# A helical minibinder against the endoribonuclease YbeY

A methionine in a surface loop, next to a phenylalanine and a few residues from another, marks this site on YbeY from Alphaproteobacteria. Beside the loop lie a face of β-strands and an acidic stretch near the N-terminus. The binder is a 76-residue miniprotein built around two helices. All structures and binding effects here are computed, not measured, and may be mistaken.

Target: MTDAAARQPTSVTEDDDADSIEIAITEQVVATILIKDPSWHEILNKTDQARLSLVMKEALQMADYNVQPIAASPIIPQPIMPATMPASFSIMLTDNRQMAMFNQQFRQKELATNVLSFPDEEDDQYLGDIAIGYAITKAEAEAEGKRADDHFLHLLVHGILHLLGYDHLNDDDANVMEAEEARILAVIGIADPYQSLGGV

Starting binder: MRRSRRRRERRRRNREIYLRITIKIFLAMAKLILEALEELEEEEDEEERERLRRLLRRFMREFGESEEEILELAEE

Structure prediction before any mutation:
């Protein structure tokens, strides 16, 4: 309504969608997407909500495989999930210049530095927070020849896996996390984002 | 009246989420600054030390912008 700068397409019919979107991923889990940079509507309007909901659901199911961490065994890293399923998490879609700070050569240009994930430290009903920058998302999608909505969905999966306890502190952990990302994205028809010339 | 209350509660929740995430980003930036300072302390090559100083100056500028955003939210 007052968000003329957001340039909302005709498919958005409700006034209260201007600042946020709530997505029921399952009957128990809701994601809140906070849209702080209205440029994000360009990507979101091209993003099928069924694909968005499905890919988040698939990412969250990674925690369901983790009944017990393999204690004392570093060979097969497993995500660690609270005993209770969280009821919600939040994603801030921004174009904050601070996001660019995390992409500098100082920390290597890994996908993880384009998405900030903040797991909740308390074992409550909240999984945590994710932040994704618009300009970085667009620039990376263009540089890699990817659709921006596909790249956004990849960054979102990456952020969720981070909230679930996946990491990439070494090559083995990174390989596991990247393989799971590729598997989840394949469910919605997105090609393996880590494939270059030698991998599957 | 009930629609107005619902709208106000949604805006409060959105503001809370925004403030919380903005503060977490600010703290993550502080961590990057500390890591860059540690690298500068240990680096002996002058060309690399100067690269780290340029990086730190950029980080400190962006850190200040993030601080301003938090202060603006606190005044609302």
């Amino acid at each position: 309504m007052t968000d003329a700068a957001a340039r909302q397409p005709t498919s958005v019919t409700e006034d209260d969608d201007a600042d946020s979107i709530e997505i029921a991923i399952t009957e128990q889990v809701v994601a809140t997407i906070l849209i702080k940079d209205p440029s994000w509507h360009e990507i979101l309007n091209k993003t099928d909500q069924a694909r968005l909901s499905l890919v988040m659901k698939e990412a969250l199911q990674m925690a369901d495989y983790n009944v017990q961490p393999i204690a004392a065994s570093p060979i097969i890293p497993q995500p660690i999930m609270p005993a209770t399923m969280p009821a919600s998490f939040s994603i801030m879609l921004t174009d904050n210049r601070q996001m660019a700070m995390f992409n500098q050569q100082f920390r290597q240009k890994e996908l993880a530095t384009n998405v900030l994930s903040f797991p909740d430290e308390e074992d409550d009903q909240y999984l945590g927070d994710i932040a994704i920058g618009y300009a970085i998302t667009k620039a990376e999608a263009e540089a890699e020849g990817k659709r921006a909505d596909d790249h956004f969905l990849h960054l979102l999966v990456h952020g969720i896996l981070h909230l679930l306890g996946y990491d990439h502190l070494n090559d083995d952990d990174a390989n596991v996390m990247e393989a799971e990302e590729a598997r989840i994205l394949a469910v919605i028809g997105i090609a393996d984002p880590y494939q270059s010339l030698g991998g599957v | 009246m009930r629609r107005s209350r619902r709208r106000r509660e949604r805006r409060r929740r959105n503001r809370e989420i925004y403030l919380r995430i903005t503060i977490k980003i600010f703290l993550a930036m502080a961590k990057l600054i500390l890591e860059a300072l540690e690298e500068l302390e240990e680096e002996e090559d002058e060309e690399e030390r100067e690269r780290l100083r340029r990086l730190l100056r950029r980080f400190m500028r962006e850190f200040g912008e993030s601080e301003e955003e938090i202060l603006e939210l606190a005044e609302e």

Helix 1 of the binder runs from the acidic stretch across the strands to the loop, where helix 2 joins it around the target's M101. Each trial makes several swaps in the binder and is compared with the reference, the best design so far, initially the starting one.

## The strand face and its borders

In the first trial, R3→L, N14→D, Y18→A and E62→L leave the predicted hold on the target about as it was. Binder D14 keeps the asparagine's hydrogen bond to target S20. A18 gives up the target's L34 and M92 and touches only K36, while L62 stays against target M101 and L3 remains out of contact. The tyrosine's bulk appears dispensable.

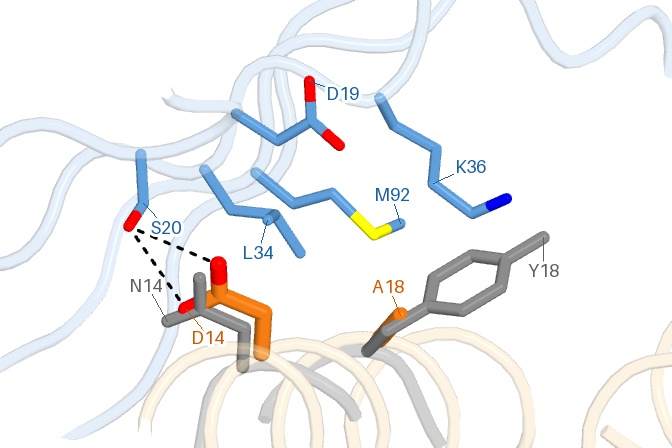
N14→D and Y18→A near target S20, L34, K36 and M92, with old side chains gray, new ones orange and target residues blue. Only one of the repeated predictions is pictured each time, with dashes for its possible hydrogen bonds; a bond that most other predictions lack is treated as absent in the text.

There is reason to expect that Y18→D, I25→Y, R58→Y and E65→A make binding far weaker. Binder I25 lay among the target's Q98, F102, L116 and F118; the tyrosine reaches only L116, and the binder settles differently. Y58 also forfeits a hydrogen bond to target Q104. A ring may be too large at position 25, and a new salt bridge from D18 to target K36 evidently does not compensate.

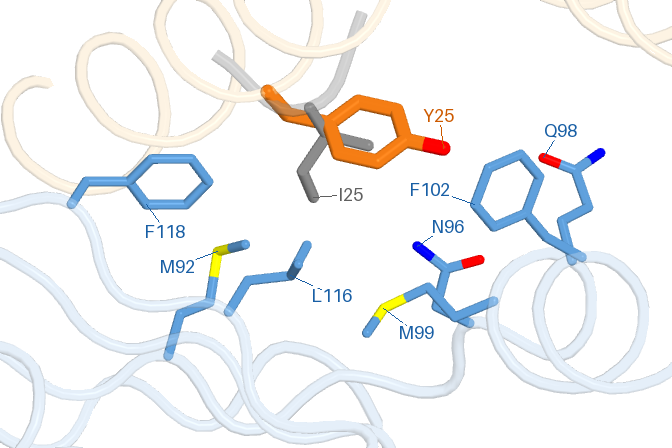
I25→Y among target Q98, F102, L116 and F118.

Together, I17→T, A28→V, E35→D and E69→M yield a binder predicted to grip less firmly. Binder I17 spanned the target's T32, L34 and S90, whereas the smaller, polar threonine retains only L34. The shortened D35 reaches neither F106 nor R107 on the target, although V28 adds target F118. Poorer coverage of the strands is one plausible cause.

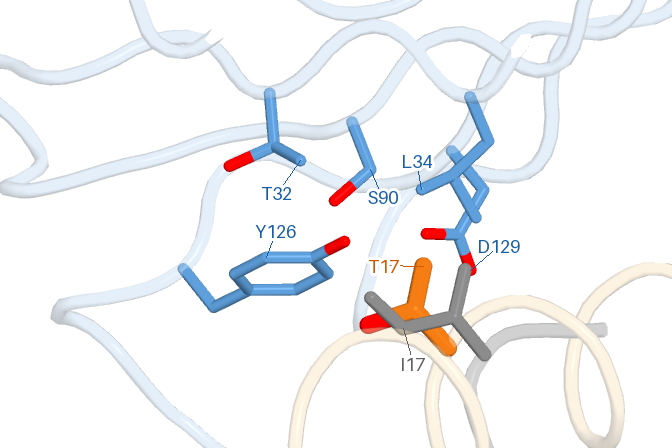
I17→T beside target T32, L34 and S90.

As a result of Y18→A, E35→R, A36→V and E39→L, predicted affinity is essentially neither gained nor lost. Binder A18 only grazes the strands. R35 and V36 lose the target's F106, which L39 still touches, and the salt bridge to target R107 disappears. These contacts at the margin seem to contribute little.

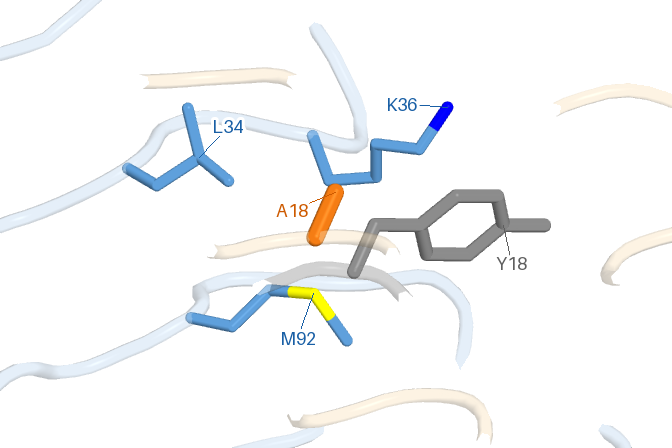
Y18→A beside target L34, K36 and M92.

## The middle of helix 1 and the flanking contacts

The pair I17→V and I25→L leaves the modelled hold much looser. Binder V17, one carbon shorter, merely brushes target L34 and S90. L25 keeps the target's L116 and F118 and adds A131, but loses Q98 and F102. Farther along, binder L32 parts from target M101. Both swaps preserve hydrophobicity, so exact shape probably matters at one or both positions.

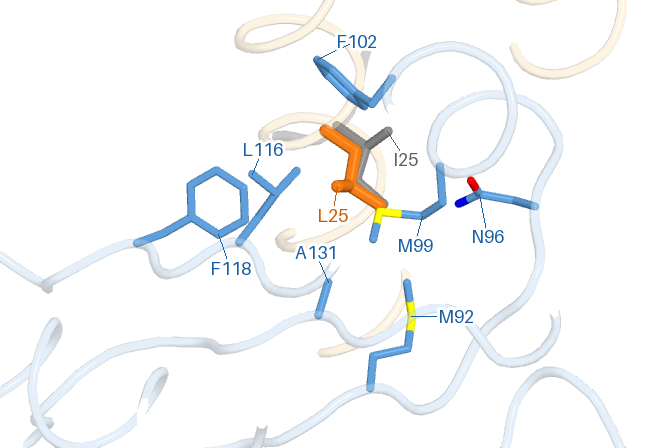
I25→L among target F102, L116, F118 and A131.

We can expect E62→D and S66→A to make binding neither appreciably stronger nor weaker. Binder D62 rests against target M101 as the glutamate did, and position 66 is out of contact either way. With leucine also tolerated at 62, that position seems undemanding in this design.

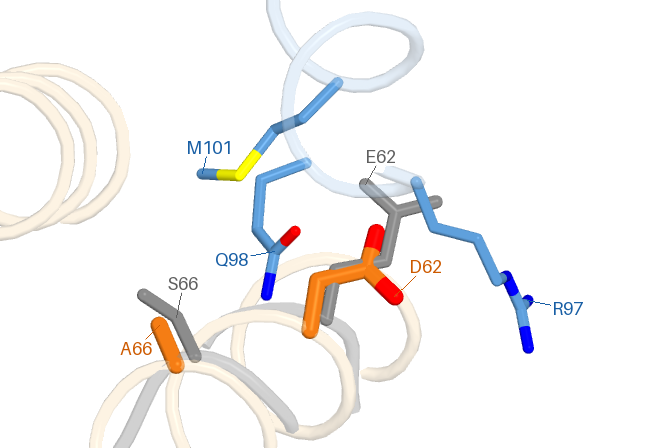
E62→D and S66→A near target R97, Q98 and M101.

Combining K24→Y with E35→R yields a binder modelled as gripping less firmly. Binder Y24 still lies against target F118 but cannot replace the lysine's salt bridge to target D129. R35 touches target F106 without pairing with R107. Since E35→R has already appeared in a neutral trial, the lost lysine is the likelier cause.

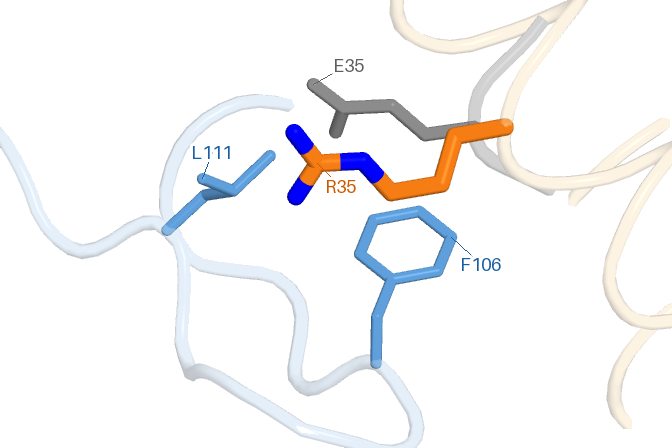
E35→R near target F106 and L111, with the old binder laid onto the new pose.

With N14→Y and L32→F, predicted affinity is lost. Binder Y14 touches target D19 and L34 but drops the hydrogen bond to S20. L32 fitted against the target's M101, F102 and F106; the phenylalanine keeps only F102 and picks up Q105. The binder changes its seating, suggesting that at least one ring fits poorly.

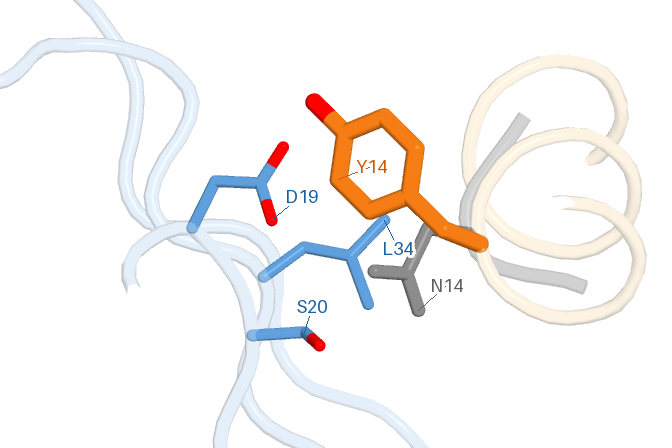
N14→Y beside target D19, S20 and L34.

## The polar partners of helix 1

Introducing I17→H and K24→I leaves the predicted hold far looser. The binder cannot be placed reliably, so its new contacts are unknown. Chemically, histidine brings a polar ring to a spot where isoleucine covered target L34, and isoleucine at 24 offers no charge to target D129.

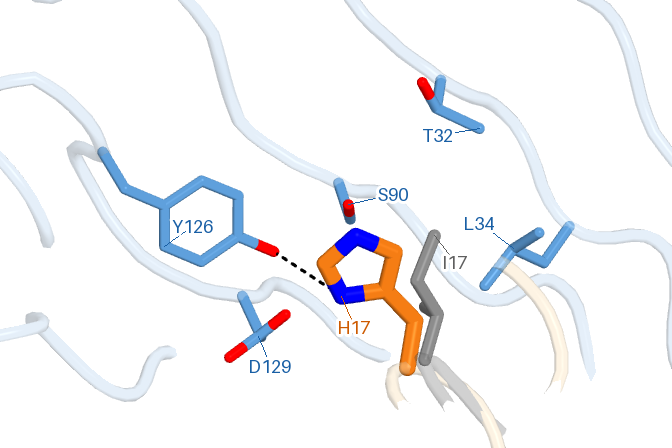
I17→H near target T32, L34 and S90.

The expectation for N14→D and E35→G is binding of about the same strength. Binder D14 again bonds to target S20 and lies against L34. G35 abandons the target's F106 and R107, further evidence that the glutamate is optional. The salt bridge between binder R10 and target D16 also vanishes, as in the other neutral trials.

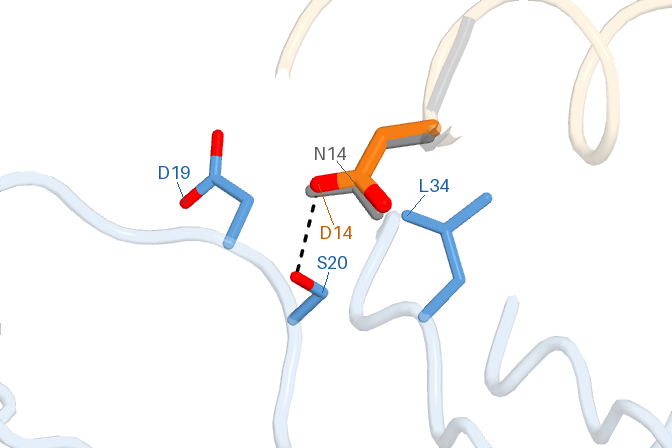
N14→D beside target D19, S20 and L34.

The swaps R11→M, Y18→L, R20→Y and A28→L yield a binder expected to grip less firmly. Binder L18 preserves the tyrosine's contacts, but Y20 loses the arginine's hydrogen bond to target Y126 and salt bridge to D129. L28 reaches more of the target's hydrophobic patch, yet binder M29 and L32 leave target M101. Lost polar pairing could be responsible, as could bulk at 28 propping the helix away.

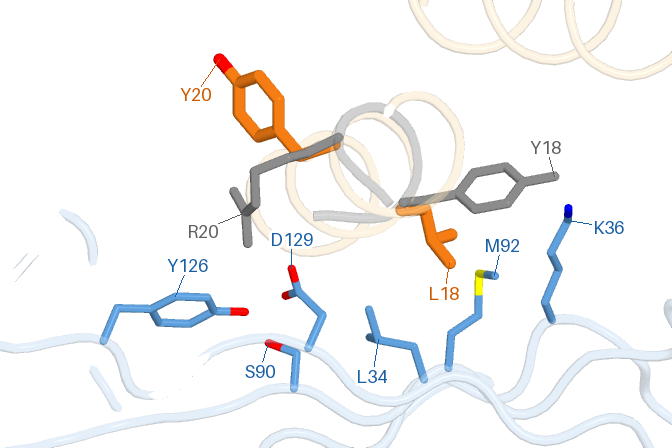
Y18→L and R20→Y near target L34, K36, M92, Y126 and D129.

As a result of K24→E and A28→I, computed affinity falls. Binder E24 puts a negative charge beside target D129, replacing attraction with likely repulsion. I28 touches target F118 instead of F102, and binder M29 and L32 again lose target M101. Every enlargement of A28 has accompanied a predicted decline, though always alongside other swaps.

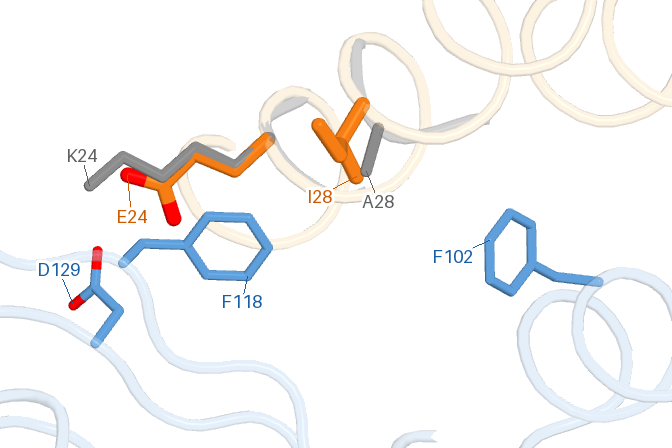
K24→E and A28→I near target F102, F118 and D129.

## From the acidic stretch to the loop

Taken together, N14→D, Y18→A, F59→W and E69→R leave the predicted hold tighter, and all four pass into a new reference. Binder E69 only skimmed target Q98; R69 lies against it and forms a salt bridge with target D95. W59 touches target M101, though not Q104 or F106 as the phenylalanine did, and binder R10 gains hydrogen bonding to target S20. The swaps at 14 and 18 shared a neutral trial earlier, which points to helix 2 without separating W59 from R69.

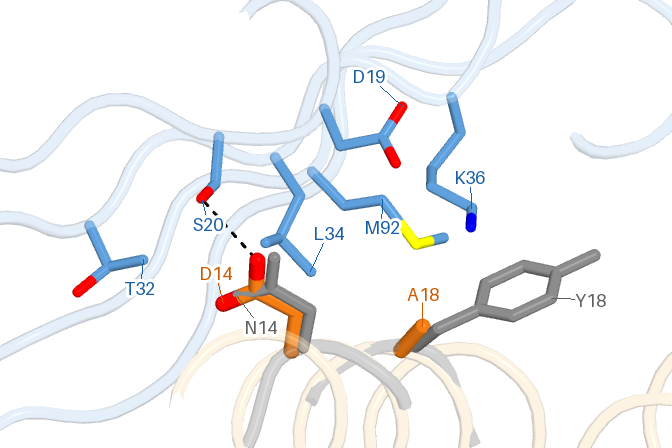
N14→D and Y18→A near target S20, L34, K36 and M92.

There is reason to expect that R11→A, I21→E, K24→Y and I25→V make binding much weaker. No trustworthy arrangement of the complex emerges. In the reference, binder I21 sits against target M92 and D129, so glutamate would bring a like charge toward D129 just as the neighboring lysine is removed. Valine also shrinks the hydrophobic side chain at 25, and A11 cannot keep a salt bridge to target D15.

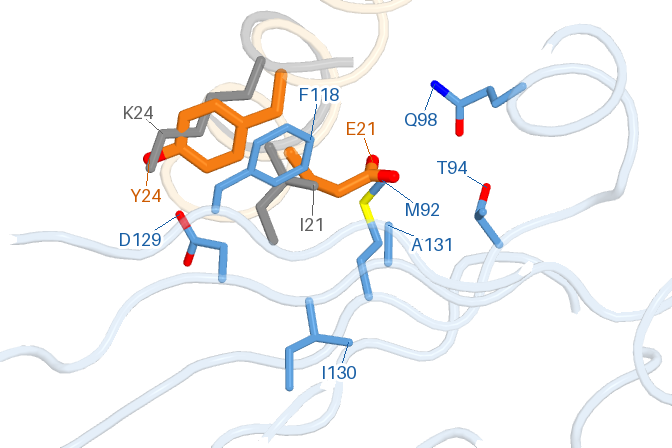
I21→E and K24→Y near target M92, F118 and D129, with the variant laid onto the earlier design's pose.

The pair R10→K and S66→Q yields a binder predicted to grip more firmly, and both swaps join the reference. Binder R10 bonded to the target's S20, including its backbone; K10 keeps a bond to S20 and adds the backbone of D16. Q66 comes just within reach of target Q98, and binder E65 pairs with target R97. These modest changes do not clearly explain the gain.

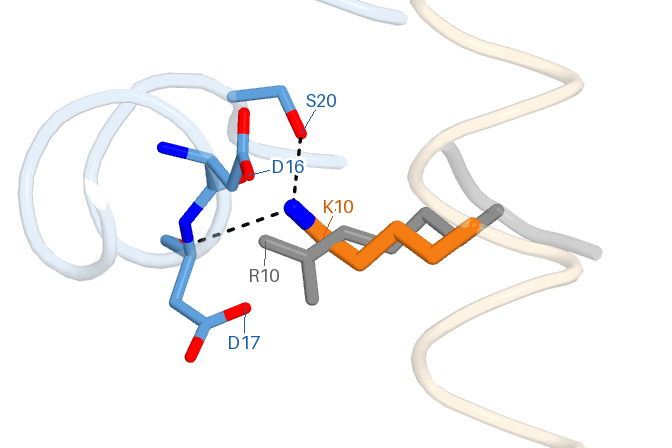
R10→K beside target D16, D17 and S20.

## Around the target's M101

With K10→Q, R11→Y, T22→V and W59→N, modelled affinity is lost. Binder Q10 keeps target S20, but both it and Y11 let go of target D16, and two positive charges leave the acidic stretch. W59, which in this reference touches target M101 and F106, gives way to an asparagine that keeps M101 and bonds to Q105. V22 adds target M92. Either lost charge or lost aromatic surface could account for the decline.

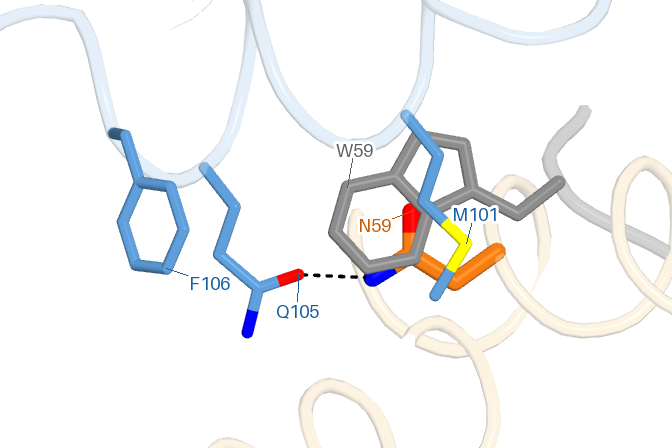
W59→N near target M101, Q105 and F106.

The swaps M29→L and E65→I leave the predicted hold far looser. Binder M29 touched both M101 and F102 of the target, while the branched leucine reaches only M101. Binder L32 and I33 lose that target methionine, and E62 loses a hydrogen bond to its backbone. I65 cannot pair with target R97. The flexible M29 may be what lets its neighbors settle against the loop.

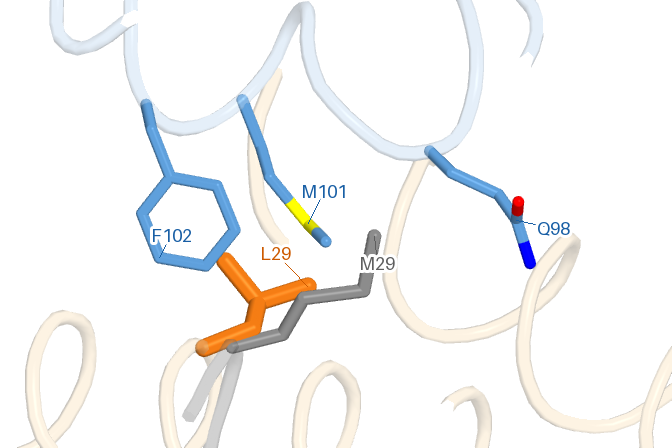
M29→L beside target Q98, M101 and F102.

We can expect I33→A and E65→V to make binding weaker. Binder A33 scarcely reaches target M101, which the isoleucine covered, and V65 touches target R97 without a salt bridge. Binder I25 also loses target F102 and A131. Reduced cover of the methionine and the missing charge pair are both plausible causes.

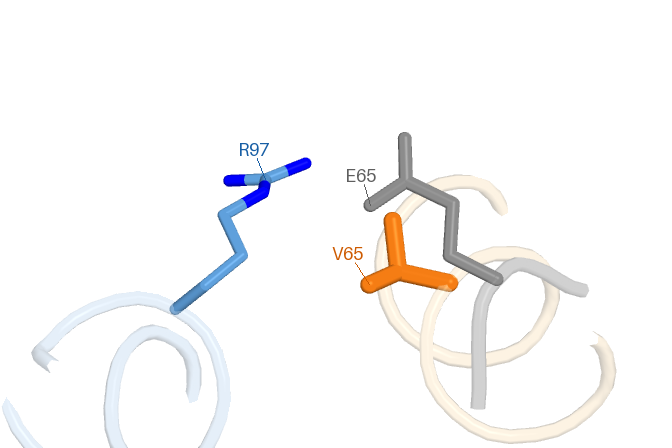
E65→V beside target R97.

## What the site asks of a binder

The best design overall carries R10→K, N14→D, Y18→A, F59→W, S66→Q and E69→R. It is predicted to bind better than the start, with a confidently modelled interface.

Final binder: MRRSRRRREKRRRDREIALRITIKIFLAMAKLILEALEELEEEEDEEERERLRRLLRRWMREFGEQEERILELAEE

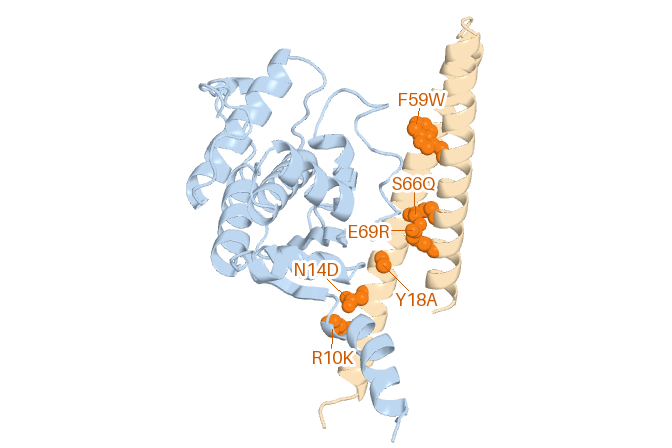
The whole final complex, with the target pale blue, the binder pale orange and side chains that differ from the start as orange spheres.

Because the swaps came in groups, each position's role is an inference. The predictions favor a closely fitted hydrophobic stripe on the binder: isoleucine at 17 over target L34, at 21 over M92, and at 25 against F102 and F118, followed by a small A28. Binder M29, L32, I33 and an aromatic residue at 59 then surround the target's M101.

Around that stripe, the predictions favor complementary charges. Binder R20 and K24 meet target D129, and basic residues at 10 and 11 face the acidic stretch. On helix 2, E65 and R69 pair with target R97 and D95. Binder position 14 suits a small hydrogen-bonding side chain for target S20, while 18 tolerates alanine and 35 can give up its contacts.

The changes to avoid, on these predictions, are added bulk at binder positions 25 and 28, negative charge near target D129, and even conservative reshaping of I17, I25 or M29.